Side-chain swaps in a minibinder against a barstar domain protein

The target is a barstar (barnase inhibitor) domain-containing protein from unclassified Candidatus Arthromitus.

Target sequence: MEFESIVLIHRKEGRFLEEGYRIKVETCFENIKSFYEENGLVFLVLNLEEEFTDEKFDEIFEKFCYDDFDKLDVKIYPKDNEYYPTFIVEMKNNCKDVLQEKINNILELFMEKVVKIYCNDI

Starting binder sequence: NDELDHVAIRIVMARAEEEGIINPELLSLHFSGGTWKARLELEDGSEREFVFPDEVVEYVLSLEKNQ

Co-folded model of the target and the binder:
């Protein structure tokens, strides 16, 4: 089975370095727009690549349960002024093996939120 | 293997230089189905995508190692 992967891009002073390594992605591969490290912090940028009405767009950000991510020791917050609903996940850098597990835990939780958004039971 | 990932990044930068792209920012580098996809942001805020097969990355790395 082929693995989908995303490279952790290392940045310094706003410039990226020619260094990085792959993290295997188990879910939400298509939702990852950026994945980089700068100044000891790792950023994972996730979006929903679907057009929504303005009302649904606002509802998504309002109803998204950001606090569920606290148990993963990360911050998640909306990124304004994007065409698609976009979230930034911010965490402390760590070794590859720890990030590998943490990123996939984050993406699994994100998938649960995405399913609720698309299946809007209410 | 980190060595392949470093080579992939260098290939992206080399292609950007060949196309005359000035001060590109590498937004993402994805690998799926034997294919690398890189998204770059140009100085004007537009995006450019490079796509290349893993065979290119592996070939470059193999030349560097001993053959």
């Amino acid at each position: 089975m082929e693995f989908e992967s995303i490279v952790l891009i290392h940045r310094k002073e706003g410039r990226f370095l020619e260094e990085g390594y792959r993290i295997k992605v188990e879910t939400c591969f298509e939702n990852i727009k950026s994945f980089y490290e700068e100044n000891g912090l790792v950023f994972l940028v996730l979006n929903l690549e679907e057009e929504f009405t303005d009302e649904k767009f606002d509802e998504i950000f309002e109803k998204f349960c950001y606090d569920d991510f606290d148990k993963l020791d990360v911050k998640i917050y909306p990124k304004d002024n994007e065409y698609y609903p976009t979230f930034i996940v911010e965490m402390k850098n760590n070794c590859k093996d720890v990030l590998q597990e943490k990123i996939n835990n984050i993406l699994e939780l994100f998938m649960e939120k995405v399913v609720k958004i698309y299946c809007n039971d209410i | 293997n980190d060595e392949l990932d470093h080579v992939a990044i260098r290939i992206v930068m080399a292609r950007a230089e060949e196309e005359g792209i000035i001060n590109p920012e590498l937004l993402s580098l994805h690998f799926s189905g034997g294919t690398w996809k890189a998204r770059l942001e140009l100085e004007d805020g537009s995006e450019r995508e490079f796509v290349f097969p893993d065979e290119v990355v592996e070939y470059v790395l193999s030349l560097e190692k001993n053959q």

All structures and binding outcomes here are computer predictions, not measurements.

Problem. The first incumbent, or best design so far, is the starting binder. How would binding shift if it took on G34N?

Solution. It would probably not shift, so the incumbent stays. The binder's loop residue G34 only grazes target E2. Asparagine gains a backbone hydrogen bond to E2, which apparently adds little.

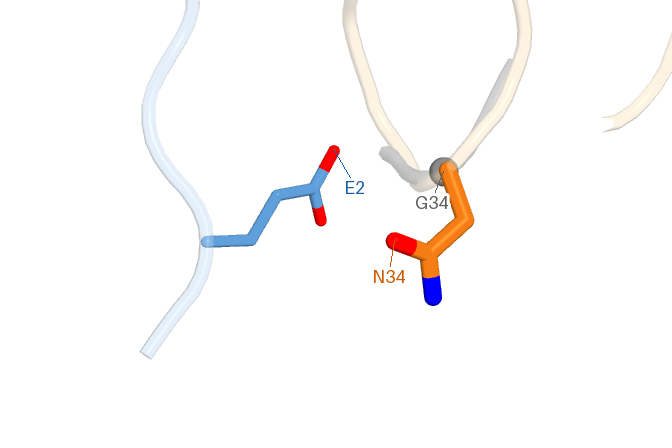
G34N beside target E2, with the old side chain gray, the new one orange and target residues blue. Dashes in these pictures mark polar contacts in a single prediction; the text follows the consensus of the predictions, so the two can differ.

Problem. Claim: the L4Q+D5F+H6R variant binds better than the incumbent. Agree or disagree?

Solution. Disagree; it is predicted to bind far worse and is dropped. All three swaps lie in the binder's first helix. D5 rested against target Y21 and R22, forming a salt bridge with R22 and a hydrogen bond to its backbone. Phenylalanine gives these up to lie against target V7 and E19. The binder's R6 trades histidine's contacts with target E19 and G20 for a salt bridge to E18, while its Q4 makes no lasting contact. Losing the aspartate is a plausible cause, but this trial cannot separate the swaps.

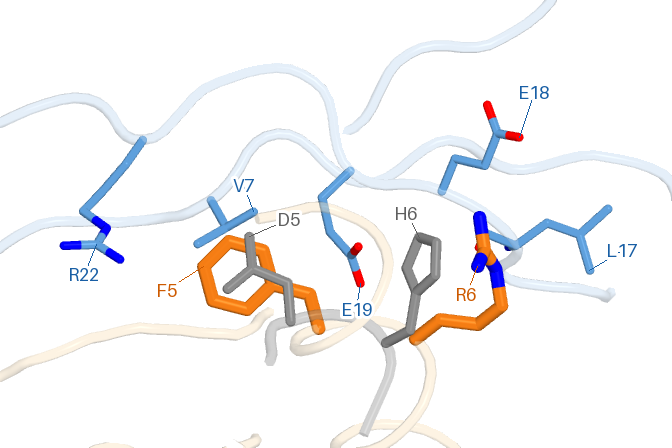
D5F and H6R with target V7, L17, E18, E19 and R22, the old binder laid onto the new pose.

Problem. Would I regret ordering D5N?

Solution. Probably; predicted binding gets worse, and D5 stays. Asparagine is about the size of aspartate and still hydrogen-bonds to target R22, but it is neutral and cannot form the salt bridge. It also leaves target Y21 for V7 and the G20 backbone, and binder D2 loses its salt bridge to target K96. This suggests that the negative charge at position 5 helps seat the helix.

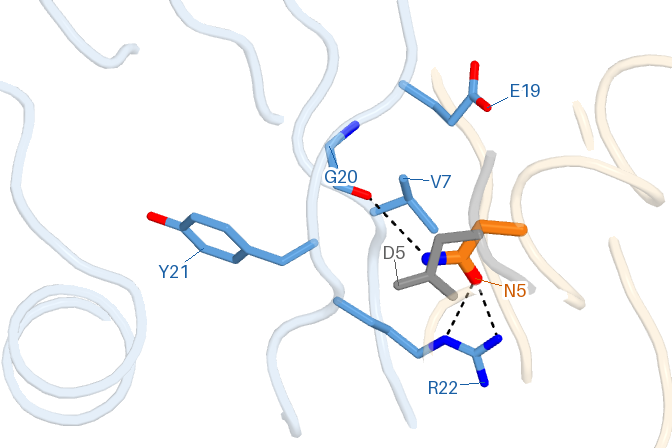
D5N with target V7, E19, G20, Y21 and R22.

Problem. Which should bind more tightly, M13D+P24I+L26I or the incumbent?

Solution. The incumbent, by a wide predicted margin, so it stays. Target F16 was touched by the binder's M13 in the first helix, L26 in the first strand and, lightly, P24 in the loop between them. D13 and I24 make no stable contact, and I26 keeps only target I9. Stripping nonpolar cover from the F16 ring may explain the loss, though no single swap can be blamed.

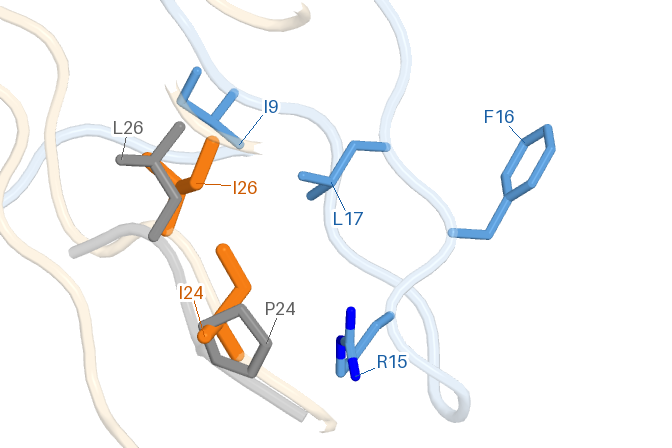
L26I and P24I with target I9, R15, F16 and L17.

Problem. Tag L29M as better, worse or tie.

Solution. A predicted tie, so L29 stays. This binder strand residue pairs backbone to backbone with target V7 and also lies against it. Methionine, another fairly long nonpolar side chain, preserves both interactions.

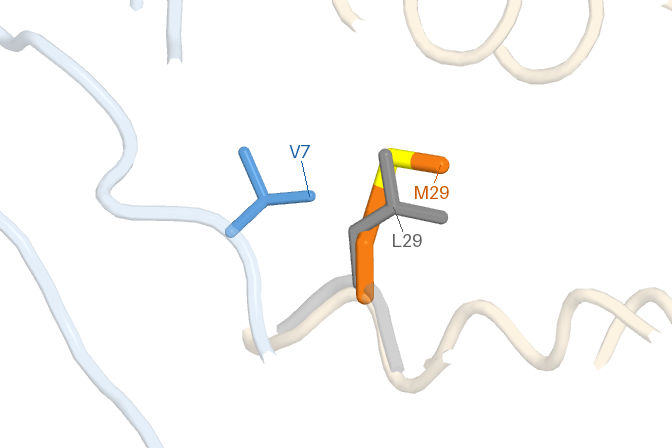
L29M beside target V7.

Problem. What would H6R alone do to binding?

Solution. It would probably strengthen it, and this variant becomes the incumbent. Arginine keeps histidine's contact with target E19 but gives up G20, including a hydrogen bond to its backbone. Further along the helix, binder R10 gains a salt bridge to target E18, and binder M13 reaches target L17 and E18. A positive side chain plausibly suits this acidic loop, although the new salt bridge belongs to a neighbor. The earlier triple swap therefore probably suffered from its other members.

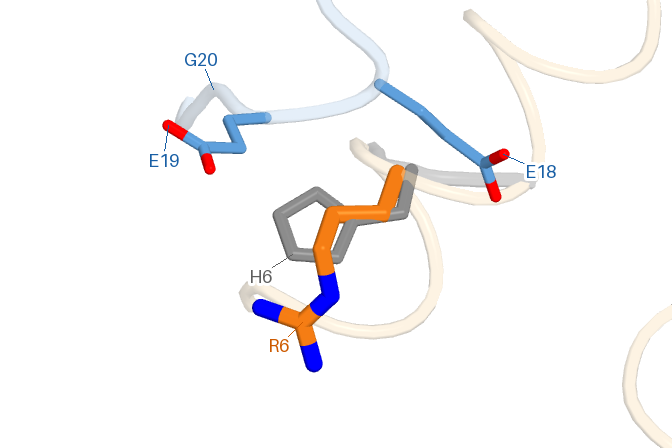
H6R with target E18, E19 and G20.

Problem. Claim: L4I improves on the incumbent. Agree or disagree?

Solution. Disagree; the two are predicted to be about equal, and L4 stays. Leucine and isoleucine both merely brush target R22, so this helix position has little hold on the target either way.

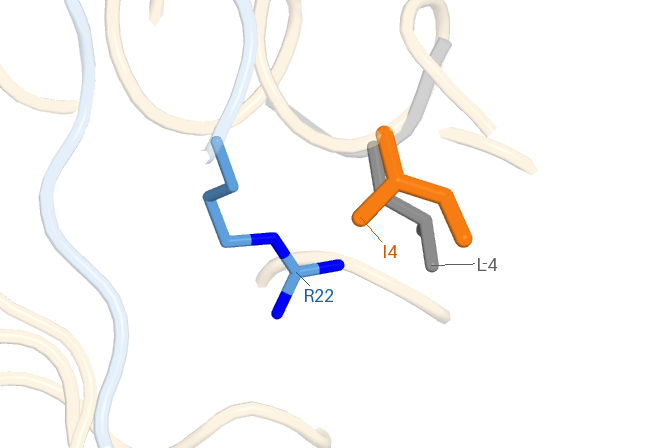
L4I beside target R22.

Problem. Is R6L+I9M+S32I an order I would regret?

Solution. Probably; predicted binding is far worse, and the swaps are discarded. Binder L6 still touches target E19 but brings no positive charge. Binder position 9 moves from target F16 to E18 and E19, and on the strand, I32 keeps target F29 but cannot make serine's hydrogen bond to target E4. The binder's R10 and D2 also lose their salt bridges. A poorer charge match with the acidic loop may contribute, but the effects are entangled.

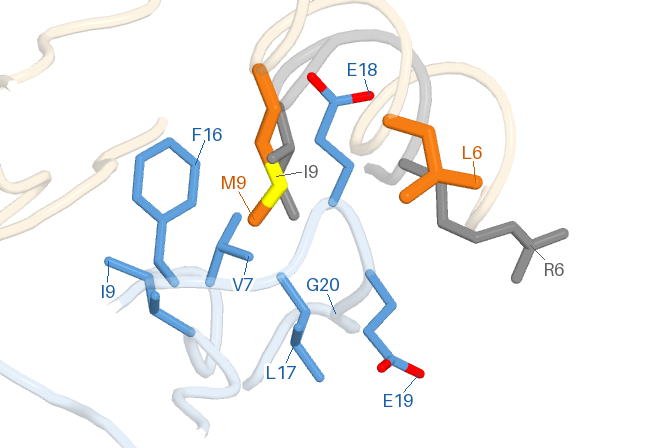
I9M and R6L with target V7, I9, F16, L17, E18, E19 and G20.

Problem. Compare D2R with the incumbent: which binds more tightly?

Solution. Neither; they look equivalent in the prediction, so D2 stays. Reversing the charge at the start of the binder's helix removes the salt bridge to target K96, and arginine settles against target Y21 instead. Either the bridge is worth little or the new contact makes up for it.

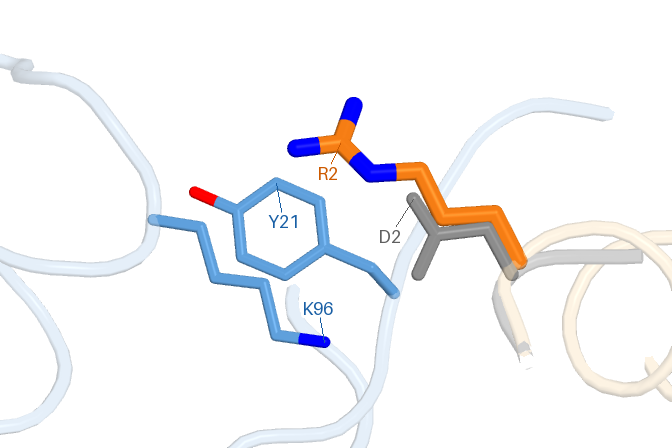
D2R with target Y21 and K96.

Problem. Is M13Y better, worse or a tie?

Solution. Worse, as predicted, and it is not kept. Methionine lay against target F16, L17 and E18. Tyrosine keeps F16 and E18 and adds a hydrogen bond to the F16 backbone, but L17 is lost, as is the salt bridge from binder R10 to target E18. The rigid ring may disturb this patch without supplying a charge to replace that pairing.

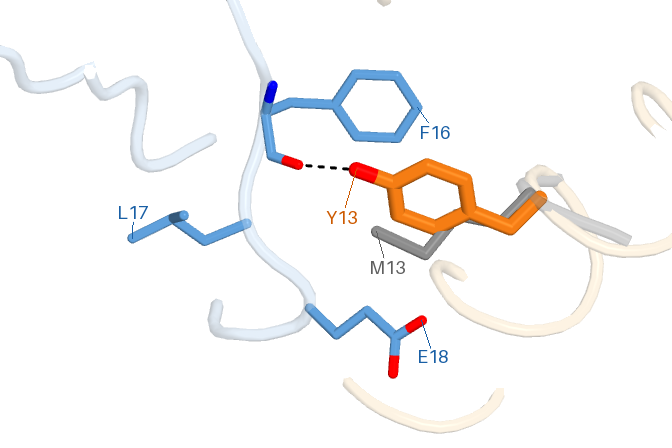
M13Y with target F16, L17 and E18.

Problem. How would binding shift with I9M+R10E+F31K?

Solution. It would likely weaken greatly, so the incumbent stands. R10E puts a negative charge where the binder paired with target E18, and the contact disappears. Binder K31 keeps the strand's backbone pairing with target S5 and gains a salt bridge to target E2, but sits near the like charge of target R22. Binder M9 retains target F16 and adds E19, while binder D5 loses part of its hold on target Y21 and R22. Either charge clash could matter, and neither is tested alone.

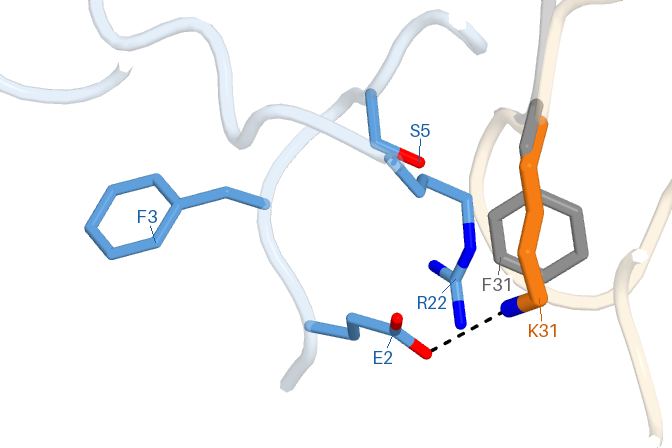
F31K with target E2, F3, S5 and R22.

Problem. Claim: L26I on its own beats the incumbent. Agree or disagree?

Solution. Disagree; predicted binding is about equal, and L26 stays. Isoleucine still lies against target I9 and F16, though a backbone hydrogen bond to target R11 goes. Binder I9 meanwhile shifts from target F16 to V7, I9 and E18. This tolerance suggests that the earlier M13D+P24I+L26I result owed more to the other swaps or to their combination.

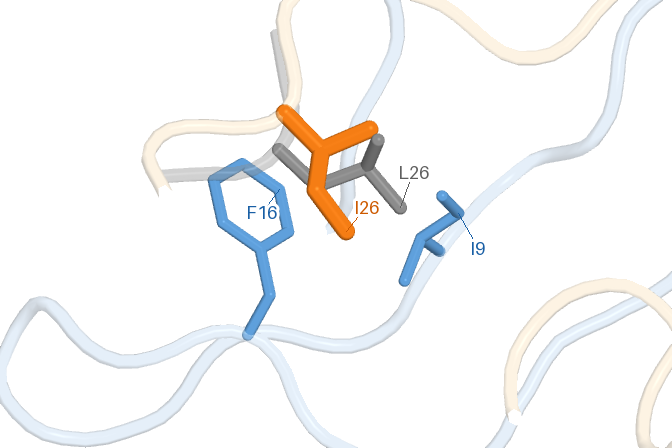
L26I with target I9 and F16.

Problem. Would I regret ordering S28R?

Solution. Probably; binding is expected to get worse, so S28 stays. This small strand residue sits just within reach of target I9, K33 and S34. Arginine lies against target I6 and K33 and hydrogen-bonds to the backbone of target F29 and I32, but binder R39 loses its hydrogen bond to the K33 backbone. Crowding another positive charge near K33 may cost more than the added contacts return.

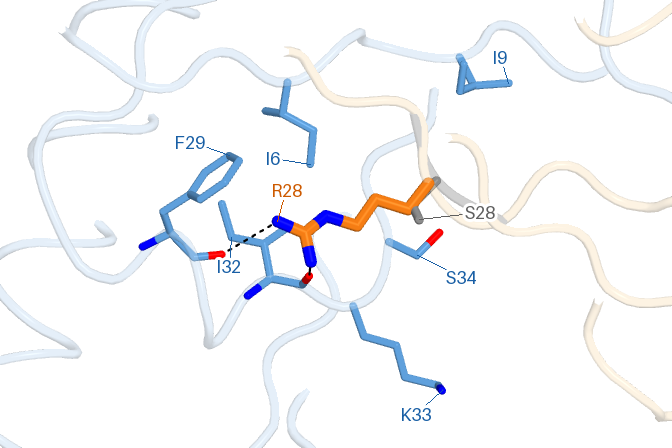
S28R with target I6, I9, F29, I32, K33 and S34.

Problem. Which binds more tightly, L29V or the incumbent?

Solution. The incumbent, with a large predicted lead, so L29 stays. Valine keeps the backbone pairing and contact with target V7 and even adds target I9. Yet the binder's helix loses contacts: its I9 and M13 both leave target F16, and M13 also leaves L17. Since methionine was tolerated, position 29 may need a longer side chain than valine to support the surrounding packing.

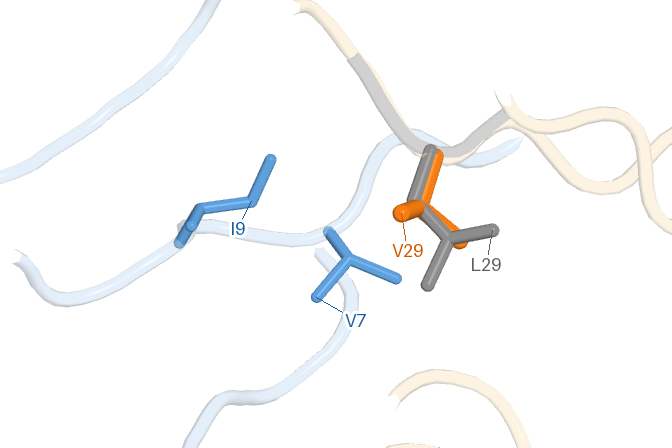
L29V with target V7 and I9.

Problem. Tag H30K as better, worse or tie.

Solution. Better by prediction, and it becomes the incumbent. On the binder's first strand, histidine lay against target I6 and F29 and hydrogen-bonded to the backbone of target I32. Lysine keeps all this, packs against I32 too, and adds a hydrogen bond to the F29 backbone. Its flexible chain seems able to cross the nonpolar surface and deliver an amino group to the backbone carbonyls.

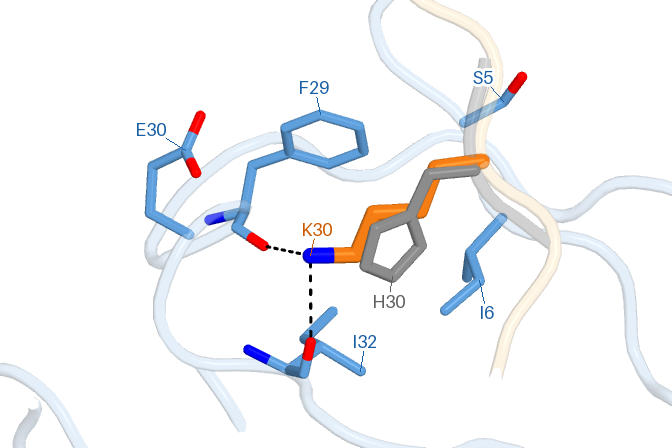
H30K with target S5, I6, F29, E30 and I32.

Problem. How would binding respond to S32A?

Solution. It would probably not shift, and the swap is not adopted here. Serine and alanine both rest against target F29 in this background, so the hydroxyl appears dispensable. Binder N23 loses a hydrogen bond to target R15, with no evident net cost.

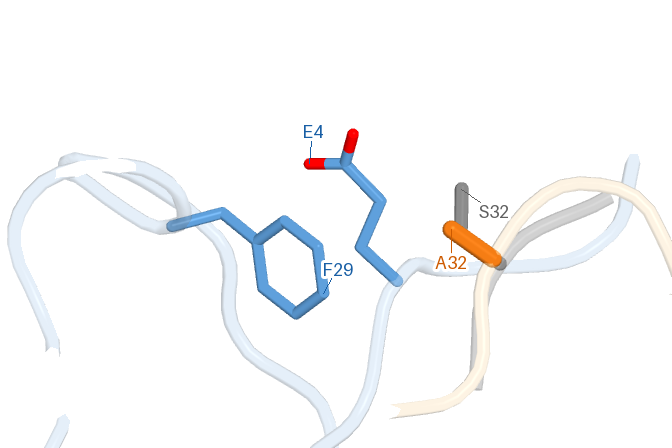
S32A with target E4 and F29.

Problem. Claim: M13R+S32A+V56T binds better than the incumbent. Agree or disagree?

Solution. Agree; it is predicted to bind better, and all three swaps are carried forward. Like the earlier tyrosine, binder R13 touches target F16 and E18 and hydrogen-bonds to the F16 backbone, while L17 and the salt bridge from binder R10 are lost. Arginine, however, makes its own salt bridge to E18, despite the like charge of target R15 nearby. Binder A32 keeps target F29, and position 56, in the second helix, has no consistent contact before or after. M13R is the likeliest contributor, but it is never tested alone.

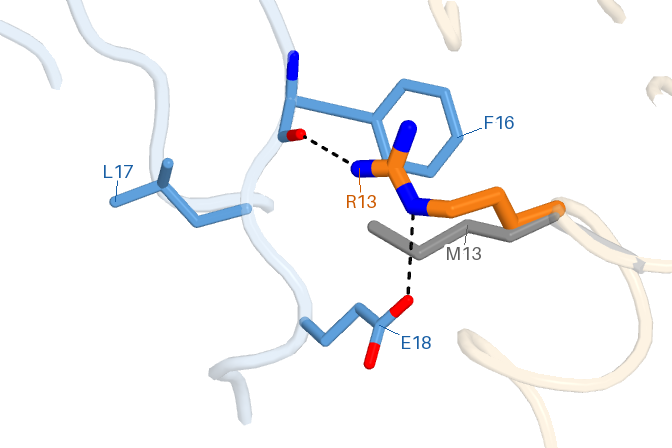
M13R with target F16, L17 and E18.

Problem. Is K30Y an order I would regret?

Solution. Probably; predicted binding worsens, so K30 stays. Tyrosine still lies against target I6 and F29 but loses the I32 contact and both hydrogen bonds to the target backbone. Histidine and lysine each reached that backbone, so nonpolar contact alone seems insufficient here.

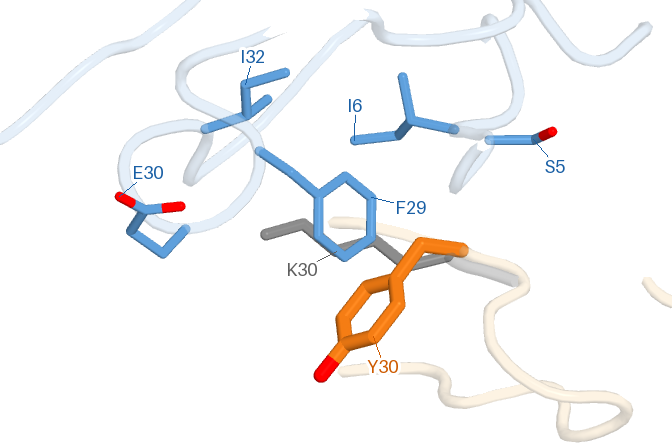
K30Y with target S5, I6, F29, E30 and I32.

The best design overall carries H6R+M13R+H30K+S32A+V56T. It is predicted to bind far better than the starting binder, and its modelled interface is a confident one.

Final binder sequence: NDELDRVAIRIVRARAEEEGIINPELLSLKFAGGTWKARLELEDGSEREFVFPDETVEYVLSLEKNQ

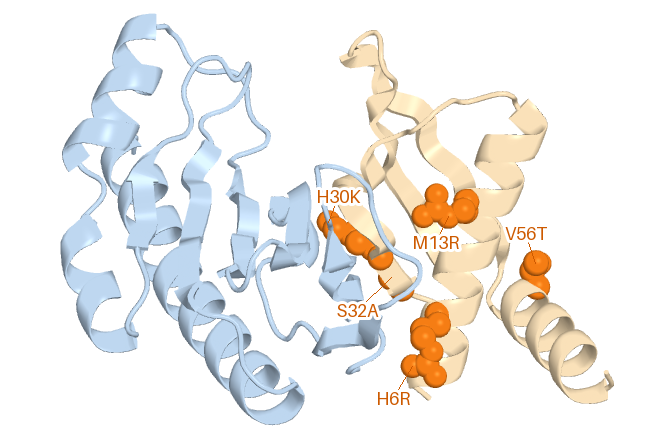
The whole final complex, with the target pale blue, the binder pale orange and side chains that differ from the start as orange spheres.

The predictions favor a binder that pairs its strand with target S5 and V7, through positions 31 and 29, and lays its helix along target F16 to R22. On the helix, they favor aspartate at 5 for target R22, and arginines at 6, 10 and 13 facing the acidic E18 and E19, with the evidence for 10 and 13 coming from combined swaps. Binder I9 and a leucine or isoleucine at 26 supply nonpolar contact around target F16.

On the strand, the predictions favor leucine or methionine at 29, lysine at 30 to reach the backbone of target F29 and I32, and small residues at 28 and 32. Positions 2, 4 and 34 tolerate the single swaps tried. The predictions disfavor neutralizing D5, tyrosine at 13 or 30, arginine at 28 and valine at 29, and, less certainly, acidic side chains facing target E18.